A minibinder for SarZ, in questions and answers

Our starting design is a 79-residue, three-helix minibinder modelled against SarZ, an HTH-type transcriptional regulator from Latilactobacillus.

Target: MVDRMMSFFEELQRLDNAWRALNQLTKEYEISFEQFMLLKRISLEKRITPTALSDELKISRPAVSRKINQLYRNEYLNKIRSFENEDQRIVELEISNKGNRIMAELDKRFDEKIPDIDFPTQKITETVSLLRKISRD

Starting design: SEEIRRKIRKIVEEAYRKFGDGNEELIEEMTEDAYQLYKFYVEEMGFSPEEALEIVRKLVKYIVLAERLDFALELIRKQ

The predicted pose of the binder on its target:
């Protein structure tokens, strides 16, 4: 029990450090790591709605809307209004040319720097399962 | 109790705050899991409610960070 709790606190510290390191990589390009994740998802899907982003990233609809508006003001994404449907309020998102350039630079930076980041040794589902198993014993 | 479950939900909400406030399904699922852990610590391990809440708070923070990091790494790797 105690040995596993000490290992857990060490893993928590490693997670905090890894998350901070990821944010440092994007900070130099003037976006947050979460904004990078949104842009990355939009780029992979080529076109996606805010609702699909909320569901896929498991982020609340208001938070996605705020981050999309910030990215739009910074010209990192385009909004495409669909006129093929009778509901003209359907807006899709795509990455802009400026967004593509930032994404290409960040992809290279991550490829170069990720090997230097001390990531946790276990995945979340395995860690949660282990903690619950110990608690039951 | 209902009061303890509400406290745990607030702990879960705070943990997700810096990641865009987590969607409702994620928050409710994590709250239920955290409440079961709380009950285990109080009922079977003998911790006080205050001690159990503190442990749950740290566990929830860990799980949320690990979940978001794991998701982020999977997304980066898909290029």
């Amino acid at each position: 029990m105690v040995d596993r709790m000490m290992s857990f606190f060490e893993e928590l510290q490693r997670l905090d450090n890894a998350w901070r390191a990821l944010n440092q990589l994007t900070k130099e390009y003037e976006i947050s790591f979460e904004q990078f994740m949104l842009l990355k998802r939009i780029s992979l899907e080529k076109r996606i709605t805010p609702t699909a982003l909320s569901d896929e990233l498991k982020i609340s609809r208001p938070a996605v809307s705020r981050k999309i508006n910030q990215l739009y003001r910074n010209e990192y994404l385009n909004k495409i209004r669909s006129f093929e449907n009778e509901d003209q309020r359907i807006v899709e998102l795509e990455i802009s040319n400026k967004g593509n350039r930032i994404m290409a630079e960040l992809d290279k930076r991550f490829d170069e720097k990720i090997p230097d980041i001390d990531f946790p040794t276990q995945k979340i589902t395995e860690t949660v399962s282990l903690l619950r198993k110990i608690s039951r014993d | 109790s209902e009061e303890i479950r509400r406290k745990i939900r607030k702990i879960v909400e705070e943990a997700y705050r810096k990641f865009g406030d987590g969607n409702e399904e994620l928050i409710e699922e994590m709250t239920e899991d955290a409440y079961q852990l709380y009950k285990f610590y109080v009922e079977e391990m003998g911790f006080s409610p205050e001690e159990a809440l503190e442990i749950v708070r740290k566990l929830v923070k860990y799980i949320v960070l690990a979940e978001r990091l794991d998701f982020a790494l999977e997304l980066i790797r898909k290029q």

The binder's third helix makes most of the contact, lying along a hydrophobic surface that includes target F8, L12, L15, W19, F33 and M37. The loop after its first helix meets target K58, S60 and R66, and its second helix reaches target R132. All structures and binding outcomes here are computed, and none is measured. Each trial makes substitutions in the baseline, the best binder so far, and is compared with it.

Q: Is the K58A/A72Y variant going to bind the target worse?

A: No, it is predicted to bind better, and it becomes the baseline. In the third helix, binder A72 touches target F33 and M37. Tyrosine keeps both, reaches target W19 and hydrogen-bonds to E34, plausibly filling room that alanine leaves empty. Binder position 58 shifts from target F9 to F8. This trial cannot divide the credit.

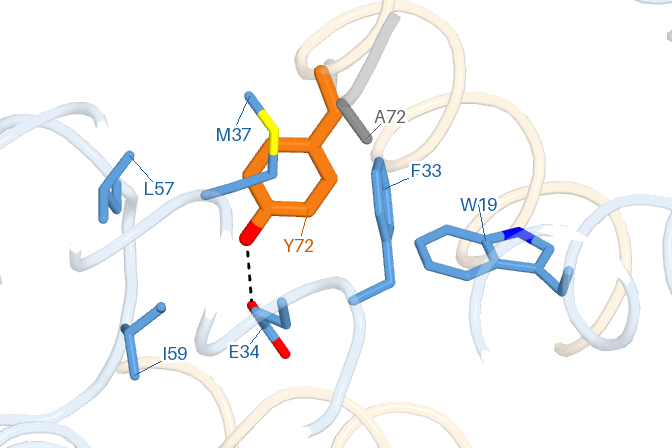
A72Y near target W19, F33, E34 and M37, with the old side chain gray, the new one orange and target residues blue. Each close-up shows one of several predicted models, with close polar atoms joined by dashes; the description keeps to bonds found in a majority of the models.

Q: Is G22S/L69F/Y72F likely to be harmful to binding?

A: Yes, very harmful by prediction, with no reliable pose to inspect. In the baseline, binder G22 in the loop only grazes the target, while L69 rests against target L15, W19 and F119. Phenylalanine might crowd that spot, and at 72 it lacks the hydroxyl for target E34, but the cause stays uncertain.

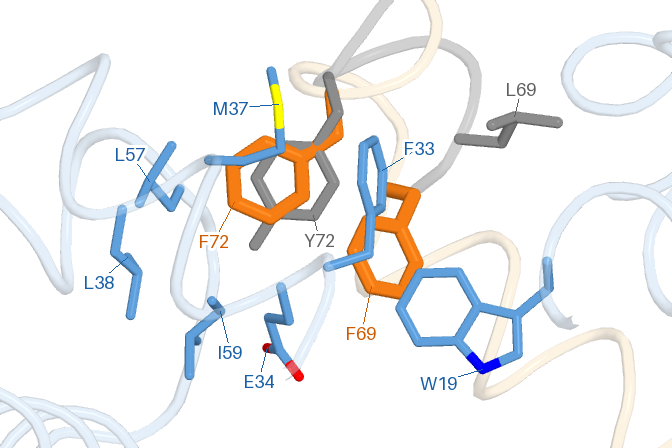
Y72F and L69F near target W19, F33, E34 and M37.

Q: May I ask whether N23T/Q79L is bad news for binding?

A: The prediction is neither good nor bad, so the baseline stays. In the loop, binder T23 lies against target K58 and I59, where asparagine only brushed the surface. At the binder's tip, L79 keeps target K40 and adds L44. These peripheral gains bring no net benefit.

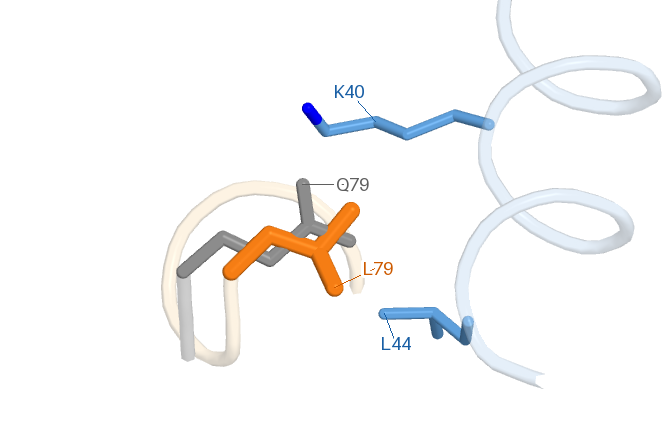
Q79L beside target K40 and L44.

Q: Could you tell me whether Q36N improves affinity?

A: Yes, predicted affinity improves, and Q36N joins the baseline. Both amides at this second-helix position touch target S135, but the shorter asparagine also hydrogen-bonds to its backbone, suggesting that its length suits the gap. The binder's loop also regains backbone hydrogen bonds to target E34, K58 and S60.

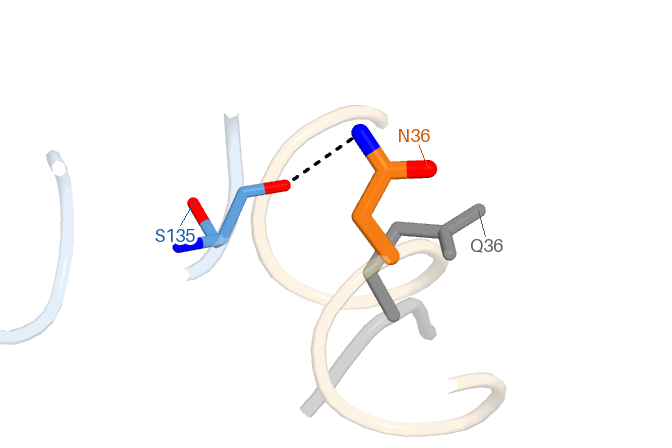
Q36N beside target S135.

Q: I wonder, does Y38F/F71V make this a weaker binder?

A: Yes, weaker in the model. Binder position 38, in the second helix, has no lasting target contact either way. In the third helix, F71 leans on target L57, which the smaller valine fails to hold here. That loss may contribute, as may the loop's lost bonds to target S60.

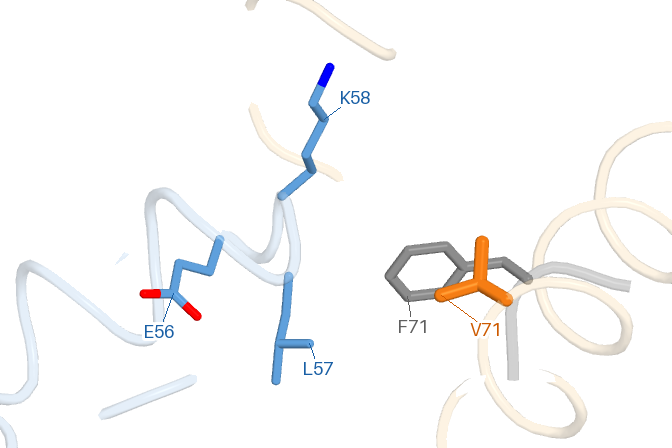
F71V near target E56, L57 and K58.

Q: Is the L26E/I63V variant going to bind worse?

A: Yes, worse is the prediction. Binder L26, early in the second helix, lies against target K58, while glutamate hardly reaches it despite the opposite charge. In the third helix, trimming I63 to valine keeps target V128 but gives up L131. Both substitutions shed nonpolar contact.

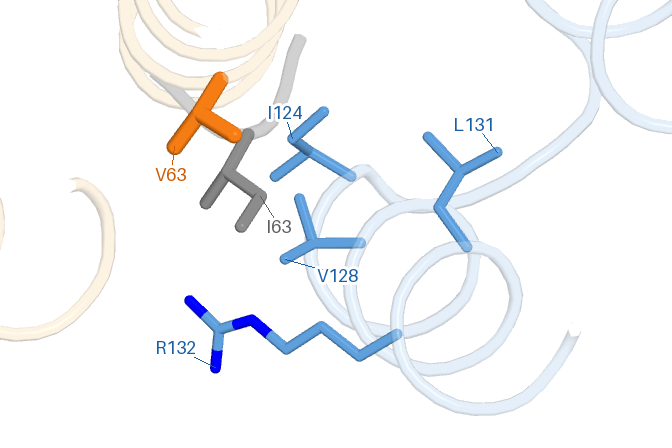
I63V near target V128 and L131.

Q: Is F19L/G20M/D21V likely to be harmful?

A: Yes, the model finds it harmful. At the end of the binder's first helix, L19 still touches target W19. In the loop, M20 gains target I59, A63 and K67, but V21 cannot keep aspartate's salt bridge to R66, and binder N23 and L26 leave target K58. The new packing apparently fails to repay those losses.

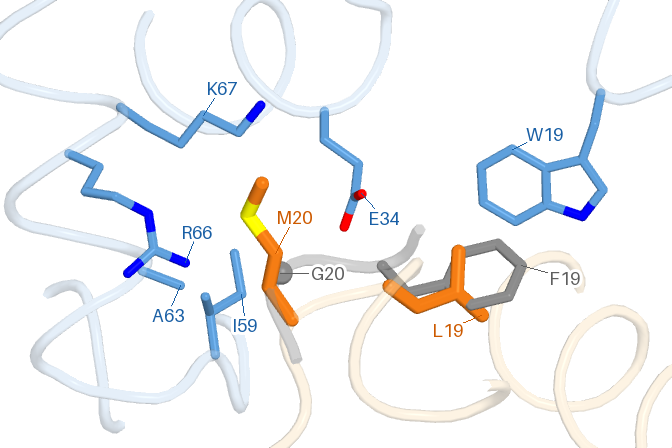
G20M and F19L near target W19, I59, A63 and K67.

Q: If you don't mind, is E29D/Y72R bad news for binding?

A: Yes, very bad news by prediction, and no trustworthy pose emerges. Shortening binder E29 in the second helix may break its salt bridge to target R136. Arginine at 72 could in principle pair with target E34, but it would bring charge among W19, F33 and M37, where the tyrosine ring sits.

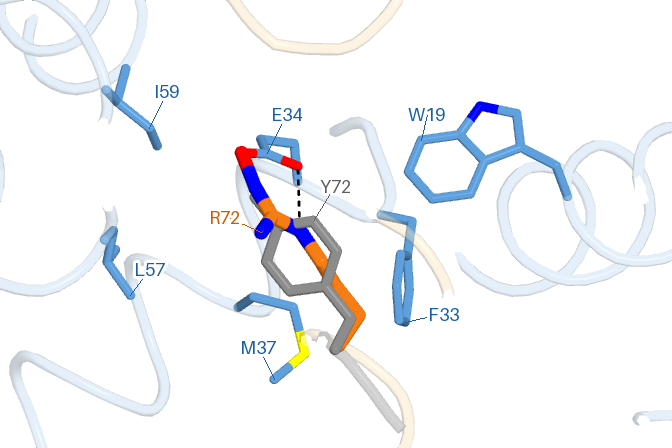
Y72R near target W19, F33, E34 and M37.

Q: I'd be obliged to know whether D21H/E29W/Y62V improves affinity.

A: No, predicted affinity drops sharply. Binder Y62, in the third helix, spans target F8, L12, L15, I124, V128 and L131. Valine holds only L12, probably leaving a hollow. Binder H21 trades the salt bridge with target R66 for a hydrogen bond to the K58 backbone, and W29 forfeits the bridge to target R136.

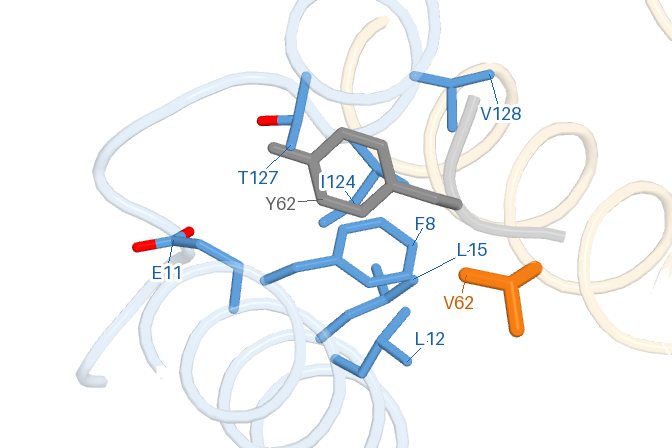
Y62V among target F8, L12, L15, I124 and V128.

Q: Might you tell me if K61R/L73A makes a weaker binder?

A: Yes, a much weaker one is predicted. Both sit in the binder's third helix. Where lysine only skims target L12, R61 settles against it and forms a salt bridge with D16. However, A73 loses leucine's contact with target F119, and binder L69 lets go of F119 too. That lost hydrophobic packing seems the likelier cause.

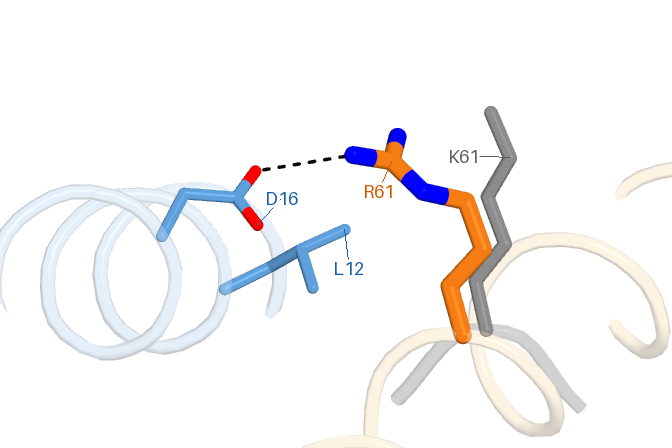
K61R beside target L12 and D16.

Q: Is the L26E/Y72A variant going to bind worse?

A: Yes, far worse in the model. Binder E26 again scarcely meets target K58. Alanine at 72 retains target F33 and M37 but surrenders W19 and the hydrogen bond to E34, both beyond a methyl group's reach.

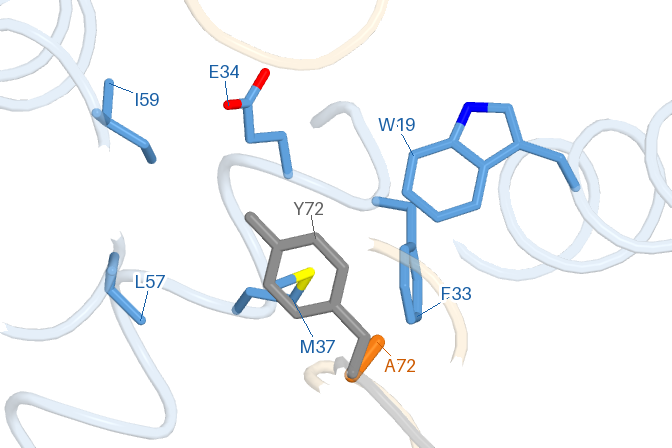
Y72A near target W19, F33, E34 and M37.

Q: Is E29L/L75F likely to be harmful?

A: Yes, it is predicted to do harm. Late in the binder's third helix, F75 keeps leucine's contact with target M37 and adds L57. But uncharged L29 loses the bridge to target R136, and binder N36 parts from target S135, so a loosened second helix may outweigh the gain.

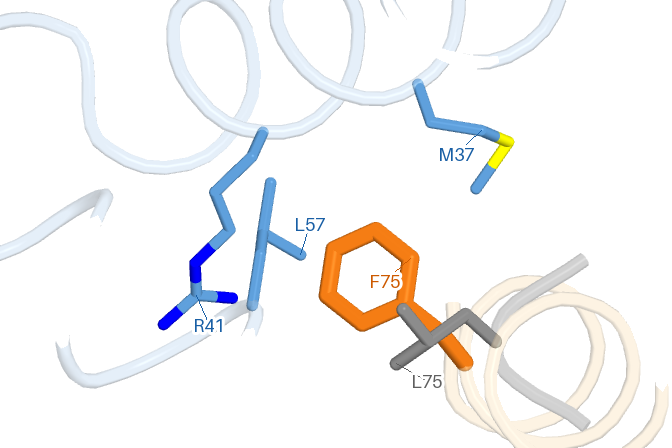
L75F near target M37, R41 and L57.

Q: May I ask whether L26E alone is bad news?

A: Yes, the prediction is bad news. Packing against target K58 fades, and the binder's loop loses hydrogen bonds to target E34, K58 and S60. Leucine probably serves better by meeting the lysine's hydrocarbon stem. L26E could therefore account for the decline seen with L26E/I63V. The steeper fall with L26E/Y72A points to a separate cost of removing Y72.

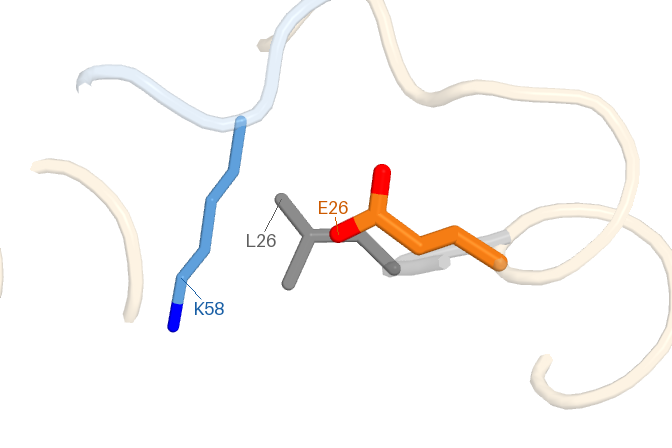
L26E beside target K58.

Q: Could you tell me whether F19Y/F40Y/Y62F improves affinity?

A: Yes, computed affinity improves, and all three enter the baseline. Binder Y19 keeps target W19 and adds a hydrogen bond to D16. In the second helix, Y40 reaches target I134, where phenylalanine had no steady partner. Binder F62 fills much the same hydrophobic site as tyrosine, gaining target E11 and losing L131. Binder D21 also gains a salt bridge to target K67, though G20 loses its hydrogen bonds. No one substitution can claim the gain.

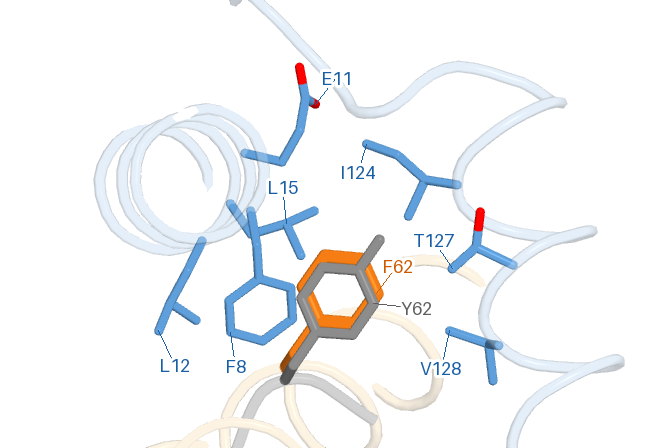
Y62F among target F8, E11, L12, L15, I124 and V128.

Q: I wonder, does D21E/L59F make this a weaker binder?

A: Yes, it is modelled as far weaker. Binder D21 touches target A63 and bridges to R66 and K67. Glutamate has the same charge yet loses all of these, suggesting that length matters in this loop. In the third helix, F59 meets target F8 and L131 just as leucine does, though its bulk could also disturb the fit.

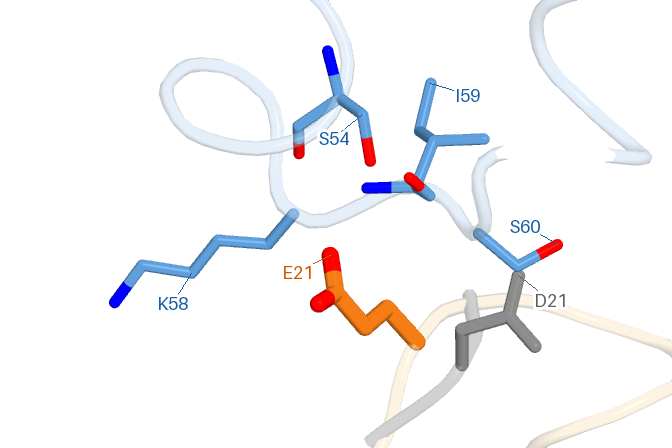
D21E near target K58, I59 and S60, with the old binder laid onto the new pose.

Q: Is the Y19I/E29D/F71V variant going to bind worse?

A: Yes, it is expected to bind worse. Binder I19 keeps target W19 and gains a backbone hydrogen bond to K67, but has no hydroxyl for D16. Binder D29 seems too short for target R136, while V71 this time retains target L57. The lost polar links are plausible causes.

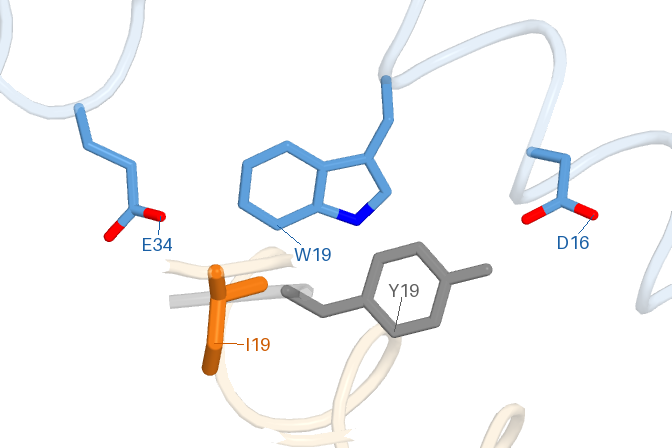
Y19I near target D16, W19 and E34.

Q: Is F62Y/L75I likely to be harmful?

A: Yes, harmful according to the model. Binder Y62 keeps all of phenylalanine's partners and adds target T127, and I75 touches target M37 as leucine does. These contacts do not explain the decline.

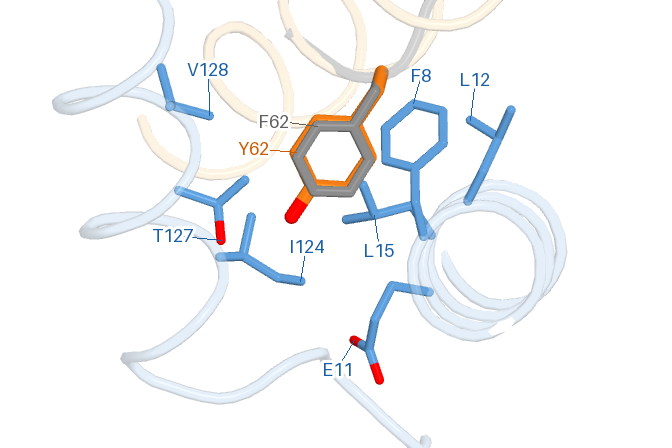
F62Y among target F8, L12, L15, I124 and T127.

Q: If you don't mind, is A58K/F62N/Y72A bad news?

A: Yes, the predicted news is very bad. Binder K58 keeps target F9 but loses F8. Small, polar N62 gives up target E11, L15 and V128, and A72 again loses target W19 and E34. Removing both rings probably leaves two sites underfilled.

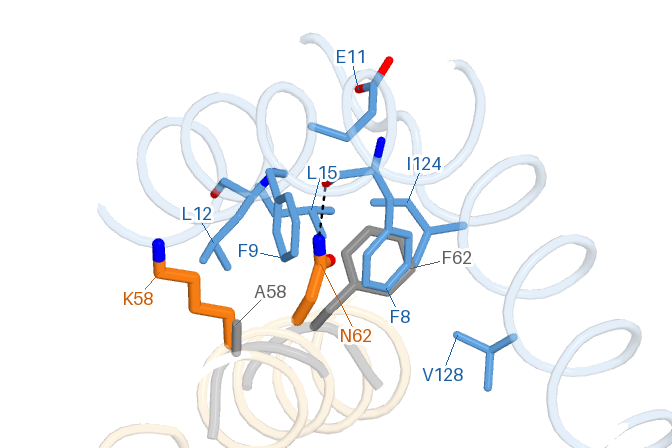
F62N and A58K near target F8, F9, L12, L15 and V128.

Q: I'd be obliged to know whether D33M/I63L improves affinity.

A: Yes, predicted affinity improves, and this becomes the baseline. In the second helix, binder D33 has salt bridges to target R132 and R136 and a hydrogen bond to S135, whereas methionine simply lies against R132. Binder L63 keeps target V128 and L131, and L69 regains target F119. Sparing a charged group the cost of shedding water may help, but the contacts give no clear explanation.

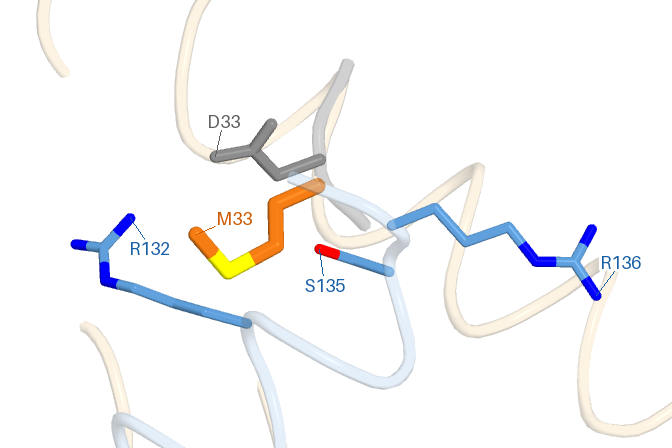
D33M near target R132, S135 and R136.

That last variant is the best overall. It carries F19Y/D33M/Q36N/F40Y/K58A/Y62F/I63L/A72Y, has a confidently modelled interface, and is predicted to bind far better than the start.

Final design: SEEIRRKIRKIVEEAYRKYGDGNEELIEEMTEMAYNLYKYYVEEMGFSPEEALEIVRALVKFLVLAERLDFYLELIRKQ

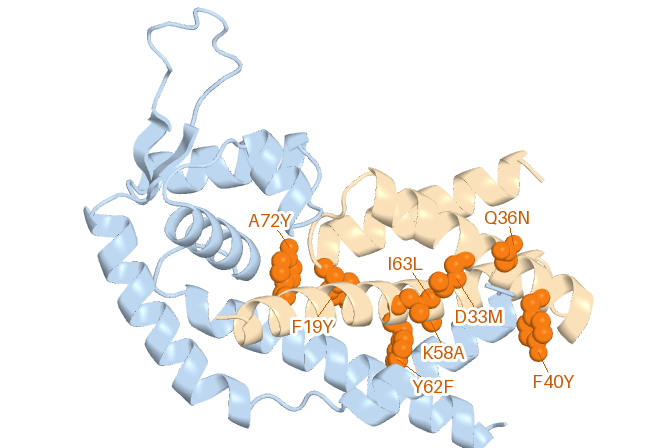
The final complex, with the target pale blue, the binder pale orange and side chains that differ from the start as orange spheres.

So what does SarZ want? The predictions favor a hydrophobic third helix with two aromatic anchors: binder F62 among target F8, L12, L15 and I124, and binder Y72 against target W19, F33 and M37, its hydroxyl on E34. Around them, binder leucines 59 and 63 cover target L131, and leucines 69 and 73 cover target F119.

At the edges, the predictions favor binder Y19 for target D16, the short acid D21 for target R66 and K67, L26 for target K58, N36 for the target S135 backbone and Y40 for target I134. Methionine at binder 33 does well without salt bridges, while every variant replacing binder E29 fares worse.

They argue against shrinking either anchor, trimming binder L73, putting glutamate at binder 26, or trading established contacts for extra peripheral ones. Only Q36N and L26E are tried alone, so most of these preferences remain inferences from substitutions made together.